Mutational analysis of a minibinder against TsaE

The target is the tRNA threonylcarbamoyladenosine biosynthesis protein TsaE, from the Bacteroidota/Chlorobiota group.

Target sequence: MKSPIIVSEKELPSVAGTLLKTFKDNTIFLFFGDMGAGKTTFIKAIISRLNVNDIISSPTFSIVNEYFSEKLQQPVYHFDFYRIKNEEEALNIGLEEYLYSGNLCFIEWPEKIENLLPENYVEIRIEKTDDKPDYRKITFKTK

Starting binder sequence: MKYYSEEEKQKIIEEAVEKIMEENGEFDEEEIFALKFILRLGLDAEEEGEDFNAEKALRDFLANR

Modelled complex:
């Protein structure tokens, strides 16, 4: 991971706010990192800043969670592809309709759908630090 | 609580980046982006009254280049 931003877990909500301002013209956000790195927690922090009306929940029991943002007046989508067996499962839930909807998509385990990704997105990589369990290394990259 | 317009934040960030580069040498595009992100995070957190330590984040960033 090159040039990581190093923050504590308690600082992730602040990072979430600045991320939304920094990438205001992007809709597709990909979250890379090992299980337990904090991807879901960070995505929930981001979604919380969007004044959503629906219950923010873990996607471990479903592939897609849909929220409505009162702030944006549009849907927001959270995907977790950890459990899919192949890309056809993502196609069967209508992934392309979500990706090209113009609405925000926050995607965990995007490597499971590598061949289905659009041309433009923001990559977020999250890692735990080796010696400080409360800290995270984060990088951002646009394509 | 201090509030900056987006234009003021951009100016503060650009000036801070120039000073840091004078002290630390050239940065590539990815490094400059990360540095600007940390600096903006500091301004946004101050505006919101959030407990973000920008000085520590900058030191950690520079140490891990």
């Amino acid at each position: 991971m090159k040039s990581p931003i190093i923050v504590s877990e308690k600082e992730l909500p602040s990072v979430a706010g600045t991320l939304l301002k920094t990438f205001k013209d992007n809709t597709i956000f990909l979250f890379f990192g090992d299980m337990g790195a904090g991807k879901t927690t960070f995505i929930k922090a981001i979604i919380s800043r969007l004044n959503v009306n629906d219950i923010i929940s873990s996607p471990t029991f479903s592939i897609v969670n849909e929220y409505f943002s009162e702030k944006l007046q549009q849907p927001v989508y959270h995907f977790d592809f950890y459990r899919i067996k192949n890309e056809e499962e993502a196609l069967n839930i209508g992934l392309e309709e979500y990706l090209y909807s113009g609405n925000l998509c926050f995607i965990e385990w995007p490597e499971k759908i590598e061949n289905l990704l659009p041309e433009n997105y923001v990559e977020i990589r999250i890692e735990k630090t080796d010696d400080k369990p409360d800290y995270r290394k984060i990088t951002f990259k646009t394509k | 609580m201090k509030y900056y317009s987006e234009e003021e934040k951009q100016k503060i960030i650009e000036e801070a980046v120039e000073k840091i580069m004078e002290e630390n040498g050239e940065f590539d595009e990815e490094e400059i982006f990360a540095l600007k992100f940390i600096l903006r995070l500091g301004l946004d957190a101050e505006e919101e009254g959030e407990d973000f330590n920008a000085e520590k984040a900058l030191r950690d960033f520079l140490a891990n280049r």

All structures and effects described here are computed predictions, unverified by measurement.

1. Swapped into the reference (the best binder so far, initially the starting design), Phe37Ile and Arg40Phe are predicted to impair binding severely. In the binder's second helix, Phe37 rests against target Ile5, Val15, Thr18, Leu19, Thr22 and Phe140, and Arg40 against target Thr18 and Lys21. The mutant has no reliable binding pose. Isoleucine may be too short for this largely nonpolar patch, although either mutation could be responsible.

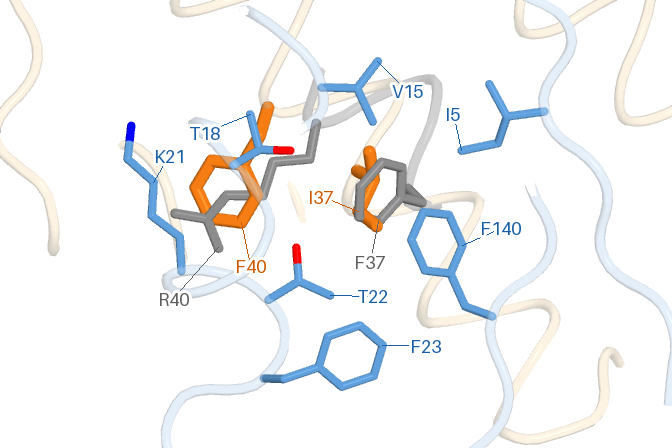
Phe37Ile and Arg40Phe near target Ile5, Thr18, Lys21 and Phe140, with old side chains gray, new ones orange and target residues blue. The close-ups each come from a single predicted structure, whose polar contacts are dashed; the text counts only contacts that most of the models share.

2. With Ala34Phe, Phe61Arg and Asn64Asp, predicted target engagement falls far below the reference. Position 34 exchanges target Ile5 for Ser3, perhaps because a ring does not fit where alanine sat. In the third helix, Arg61 keeps the contact with target Ser3, but positions 60 and 64 both lose target Ile6, and Lys56 leaves target Tyr135.

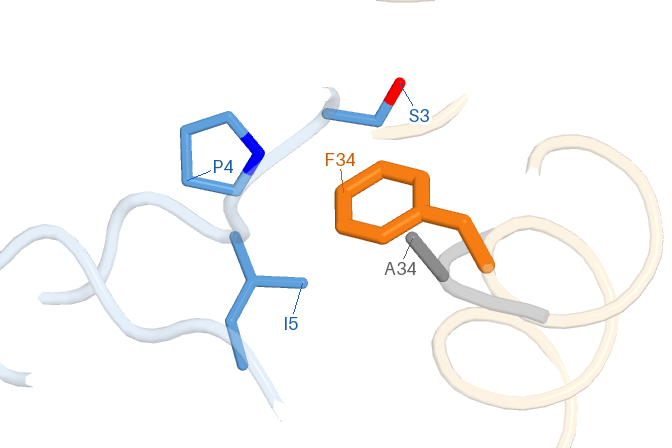
Ala34Phe beside target Ser3, Pro4 and Ile5.

3. If we introduce Ala34Ser and Phe37Tyr, we see much looser predicted binding. The original residues both touch target Ile5, whereas the mutant cannot be placed with confidence. Each mutation adds a hydroxyl group, which is probably costly if buried without a hydrogen-bond partner.

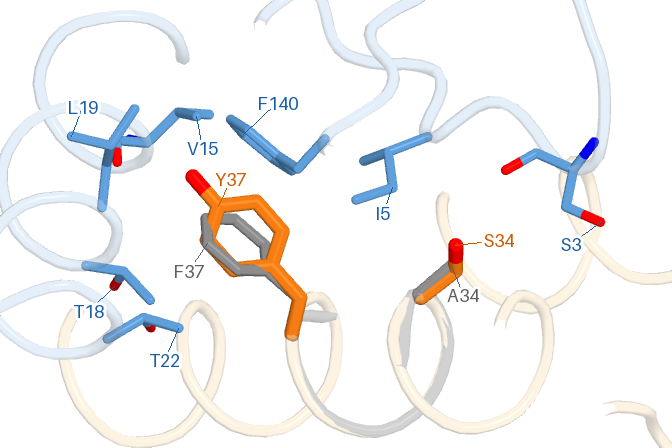
Phe37Tyr and Ala34Ser overlaid on the reference pose, near target Ile5, Val15, Leu19 and Phe140.

4. Placed in the reference, Phe33Leu and Arg40Gln weaken predicted binding. The smaller Leu33 retains target Phe23 and Phe140 but loses Thr22. Gln40 keeps target Thr18 and leaves Lys21. Removing a positive charge near that lysine might seem helpful, but the lost packing may outweigh it.

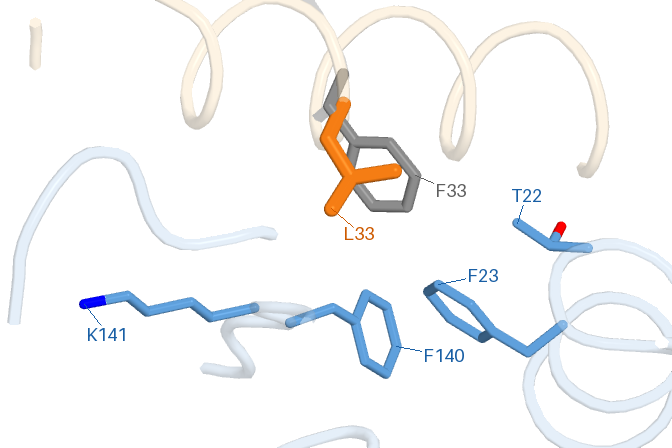
Phe33Leu beside target Thr22, Phe23, Phe140 and Lys141.

5. The predicted effect of Leu41Tyr and Asp44Trp is a large reduction in target engagement. Leu41 lies against target Ser14, Val15 and Thr18, while Asp44 hydrogen-bonds to target Thr18 and forms a salt bridge with Lys21. No dependable pose remains. Two large rings may crowd this target helix, and tryptophan cannot supply the negative charge.

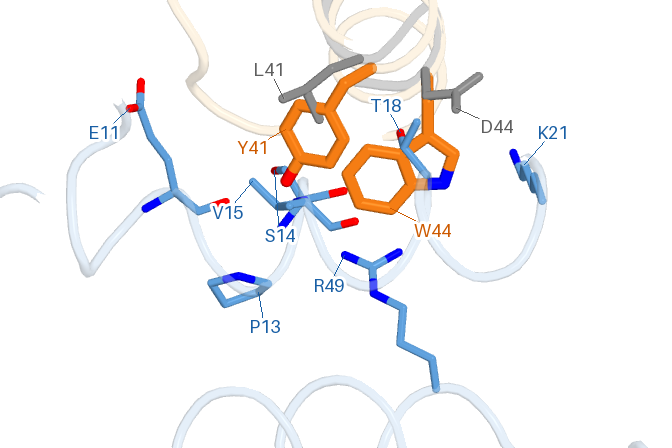
Leu41Tyr and Asp44Trp overlaid on the reference pose, near target Ser14, Val15, Thr18 and Lys21.

6. If we make Asp60Trp, Phe61Asp and Asn64Arg, predicted binding becomes far looser. These third-helix positions normally cover target Ser3 and Ile6, but the mutant finds no convincing pose. Added bulk near Ile6, or a charge replacing the nonpolar Phe61, could account for this.

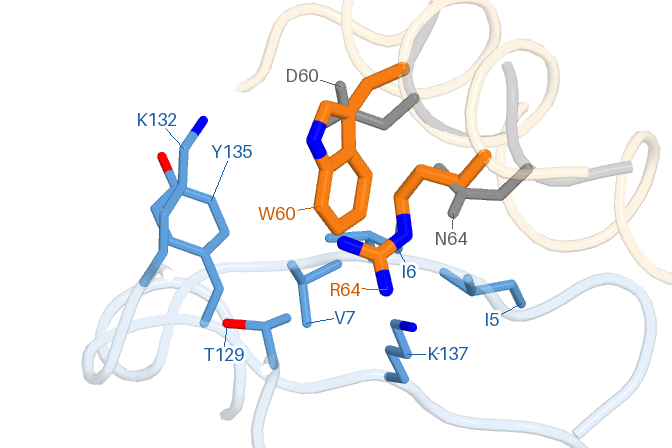
Asp60Trp and Asn64Arg overlaid on the reference pose, near target Ile5, Ile6 and Tyr135.

7. Swapped into the reference, Ala34Leu, Ala45Val and Phe61Leu are expected to impair binding greatly. Ala34 touches target Ile5, Ala45 only grazes target Ser14, and Phe61 meets target Ser3. The mutant's placement is uncertain. All three replacements are nonpolar, suggesting that shape matters as well as hydrophobicity.

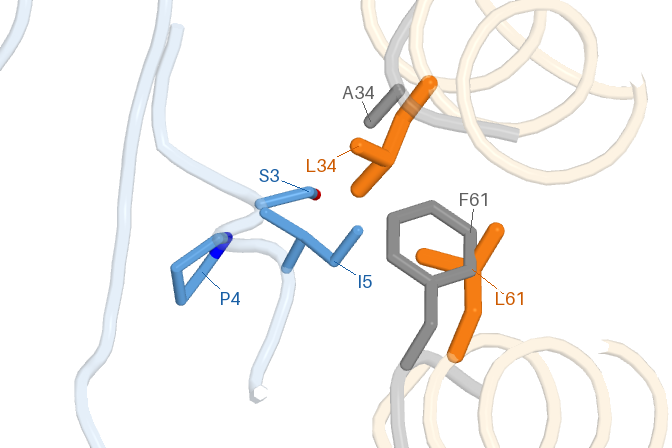
Ala34Leu and Phe61Leu beside target Ser3, Pro4 and Ile5.

8. For Ala34Phe with Asp44Trp, modelled engagement is greatly reduced. Rings replace the small side chain against target Ile5 and the acid serving target Thr18 and Lys21, and no reliable pose results. Ala34Phe still allowed a pose in mutant 2, while both Trp44 mutants lack one, which casts suspicion on the tryptophan without isolating it.

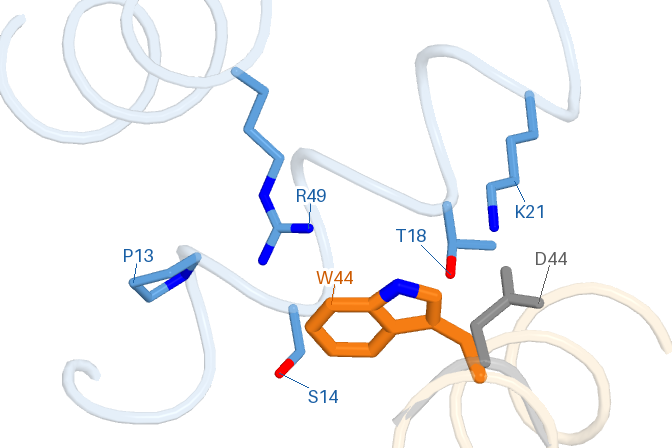
Asp44Trp overlaid on the reference pose, near target Ser14, Thr18, Lys21 and Arg49.

9. If we introduce Leu41Thr, Phe52Ile and Ala57Lys, we expect much looser binding. Again there is no trustworthy pose. Threonine offers less nonpolar surface to target Val15, and isoleucine lacks the ring that loop residue Phe52 lays against target Glu11. Lysine may also be too long where Ala57 just brushes target Ile6.

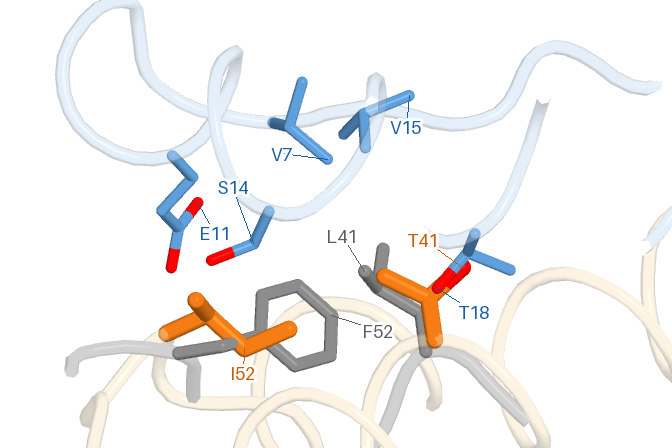
Leu41Thr and Phe52Ile overlaid on the reference pose, near target Glu11, Ser14, Val15 and Thr18.

10. Swapped into the reference, Met1Gly, Glu22Ala and Lys56Arg boost predicted binding. Binder positions 1 and 22 make no steady target contact before or after. In the third helix, Lys56 touches target Tyr135 but sits near the like-charged Lys132. Arg56 keeps Tyr135, hydrogen-bonds to the backbone of target Ile6 and forms a salt bridge with target Glu11. Its guanidinium group, able to serve several partners at once, is a plausible explanation, although it is not tested alone. This mutant becomes the reference, with all three mutations carried forward.

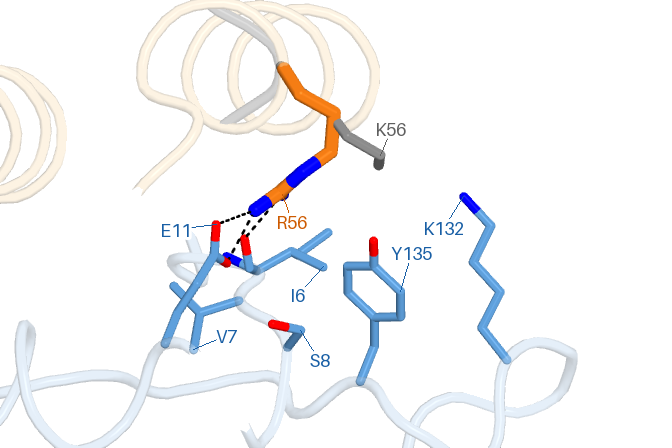
Lys56Arg beside target Ile6, Glu11, Lys132 and Tyr135.

11. With Glu18Lys, Phe33Leu and Arg40Phe, predicted engagement is reduced relative to the new reference. Binder position 18 stays clear of the target, Leu33 again loses target Thr22, and Phe40 preserves the packing on target Thr18 and Lys21. Binder Glu30 gains a salt bridge to target Lys141, but binder Glu47 loses one to target Lys21, and Arg56 leaves target Tyr135. These mixed changes single out no cause.

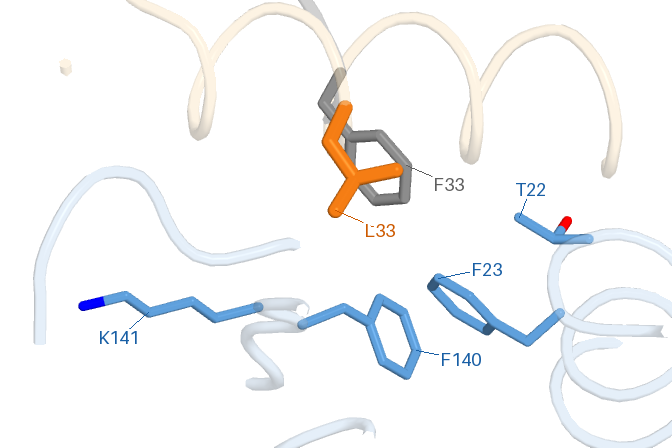
Phe33Leu near target Thr22, Phe23, Phe140 and Lys141.

12. If we introduce Lys11Ala and Gly42Ala, we see far looser predicted binding. Neither position, in the binder's first and second helices, steadily touches the target before or after. Arg40 loses target Lys21, while the binder's loop gains hydrogen bonds to target Ser14. The contacts do not explain so large a decline; altered packing within the binder is one possibility.

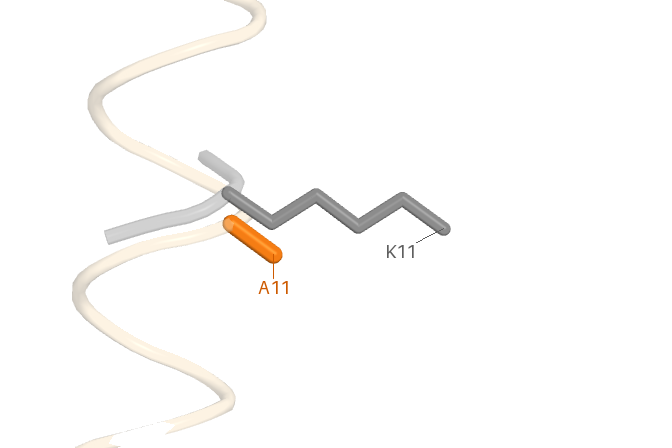
Lys11Ala, with no target residue close enough to be drawn.

13. Placed in the reference, Arg40Asp and Asp44Tyr are predicted to impair binding. Asp40 keeps target Thr18 and forms a salt bridge with Lys21. Tyr44 packs against target Ser14, Gly17 and Arg49, hydrogen-bonding to the last. However, the hydrogen bond from position 44 to target Thr18 disappears, as do the salt bridges from Asp44 and Glu47 to target Lys21. The new interactions apparently do not repay these losses.

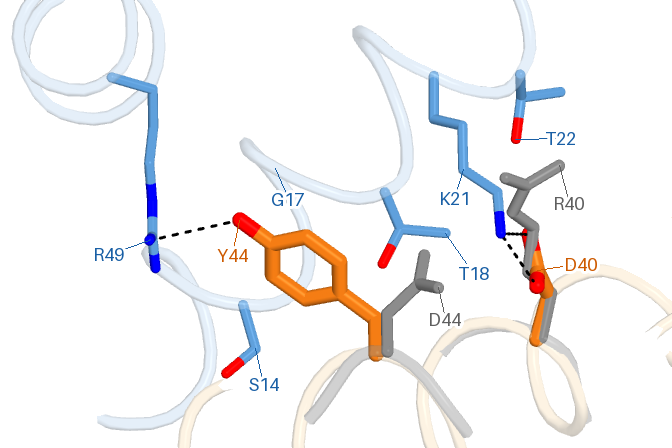
Asp44Tyr and Arg40Asp beside target Ser14, Thr18, Lys21 and Arg49.

14. For Phe33Leu with Ala34Asn, predicted engagement is improved relative to the reference. Leu33 trades target Thr22 for Lys141, keeping Phe23 and Phe140. Where Ala34 only skims target Ser3 and Ile5, Asn34 packs against target Ile5, Thr139 and Phe140 and hydrogen-bonds to the Phe140 backbone. An amide suits the exposed backbone of a strand. Binder Phe37 also reaches target Phe23, and binder Glu31 and Asn64 hydrogen-bond to target Ser3, although Arg56 loses target Tyr135. Leu33 appears in two weaker mutants, so the gain may come from Asn34 or from the pairing. Both mutations enter the reference.

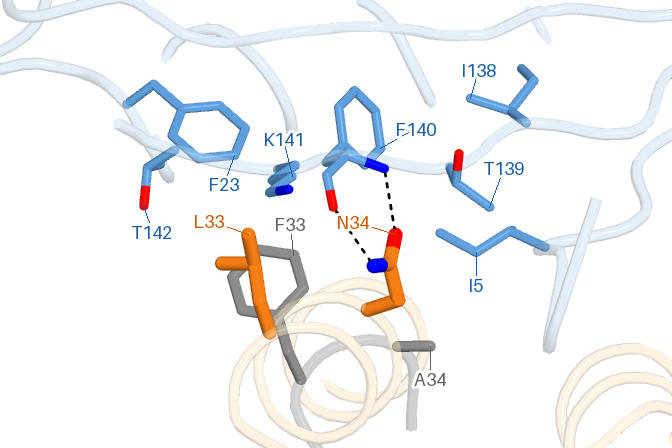
Phe33Leu and Ala34Asn beside target Ile5, Phe23, Thr139, Phe140 and Lys141.

15. If we introduce Lys9Gln, Glu30Gln and Asp44Leu, we expect looser binding. Gln9 removes a positive charge near target Lys21. Position 30 exchanges packing on target Lys141 for a hydrogen bond to the target's Phe140 backbone, while Asn34 loses its packing on that residue. Leu44 touches target Thr18 and Lys21 but cannot keep the hydrogen bond to Thr18. Either loss could contribute.

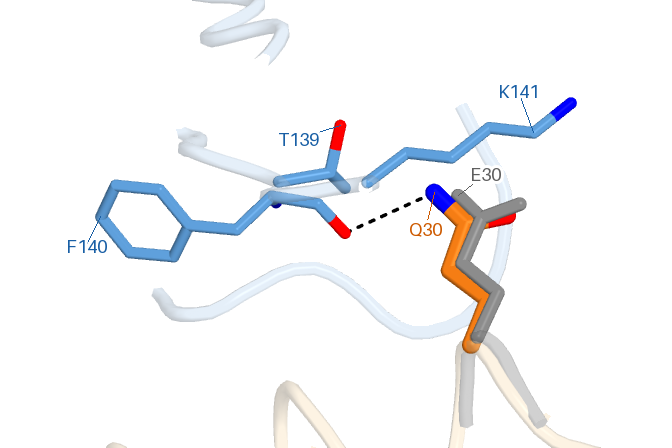
Glu30Gln beside target Thr139, Phe140 and Lys141.

16. Swapped into the reference, Glu31Leu, Leu33Tyr and Phe37Met severely impair predicted binding. Leu31 touches target Lys2 and Ser3 but gives up the hydrogen bond to Ser3, and Tyr33 loses target Lys141. Met37 keeps target Thr22, Phe23 and Phe140 but releases Ile5, Val15, Thr18 and Leu19. The binder shifts, its Asp28 loses a salt bridge to target Lys2, and Asn34 loses packing. A flexible methionine probably anchors this patch less well than a broad ring.

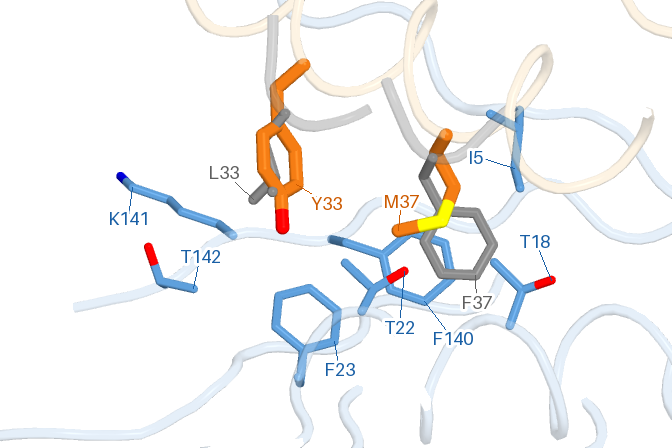
Phe37Met and Leu33Tyr beside target Ile5, Thr22, Phe23 and Phe140.

The best design is mutant 14, which carries Met1Gly, Glu22Ala, Phe33Leu, Ala34Asn and Lys56Arg. It has a confidently modelled interface and is predicted to bind far better than the starting design.

Final binder sequence: GKYYSEEEKQKIIEEAVEKIMAENGEFDEEEILNLKFILRLGLDAEEEGEDFNAERALRDFLANR

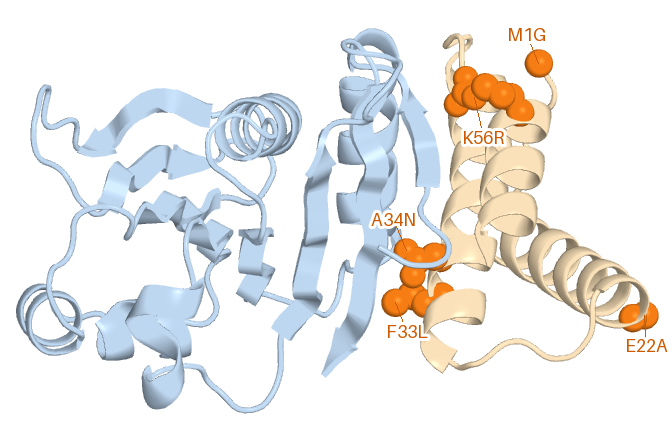
The final complex, with the target pale blue, the binder pale orange and side chains that differ from the start as orange spheres.

The predictions favor a nonpolar center on the binder's second helix: Phe37 in the patch around target Ile5, Val15, Leu19 and Phe140, supported by Leu33, Ile38 and Leu41. Around it they favor polar side chains with specific partners: Asn34 for the backbone of target Phe140, Asp44 for target Thr18, and Arg56 for target Glu11 and the Ile6 backbone. Binder Arg40 is best kept against target Thr18 and Lys21, Phe52 against target Glu11, and Asp60, Phe61 and Asn64 along the target's N-terminal segment.

The predictions disfavor replacing Phe37, Arg40 or Leu41, and placing bulky hydrophobic residues at binder positions 34 or 44. Even positions without target contacts, such as binder Lys11 and Gly42, call for care. Because every mutant combines mutations, each preference for an individual residue remains an inference.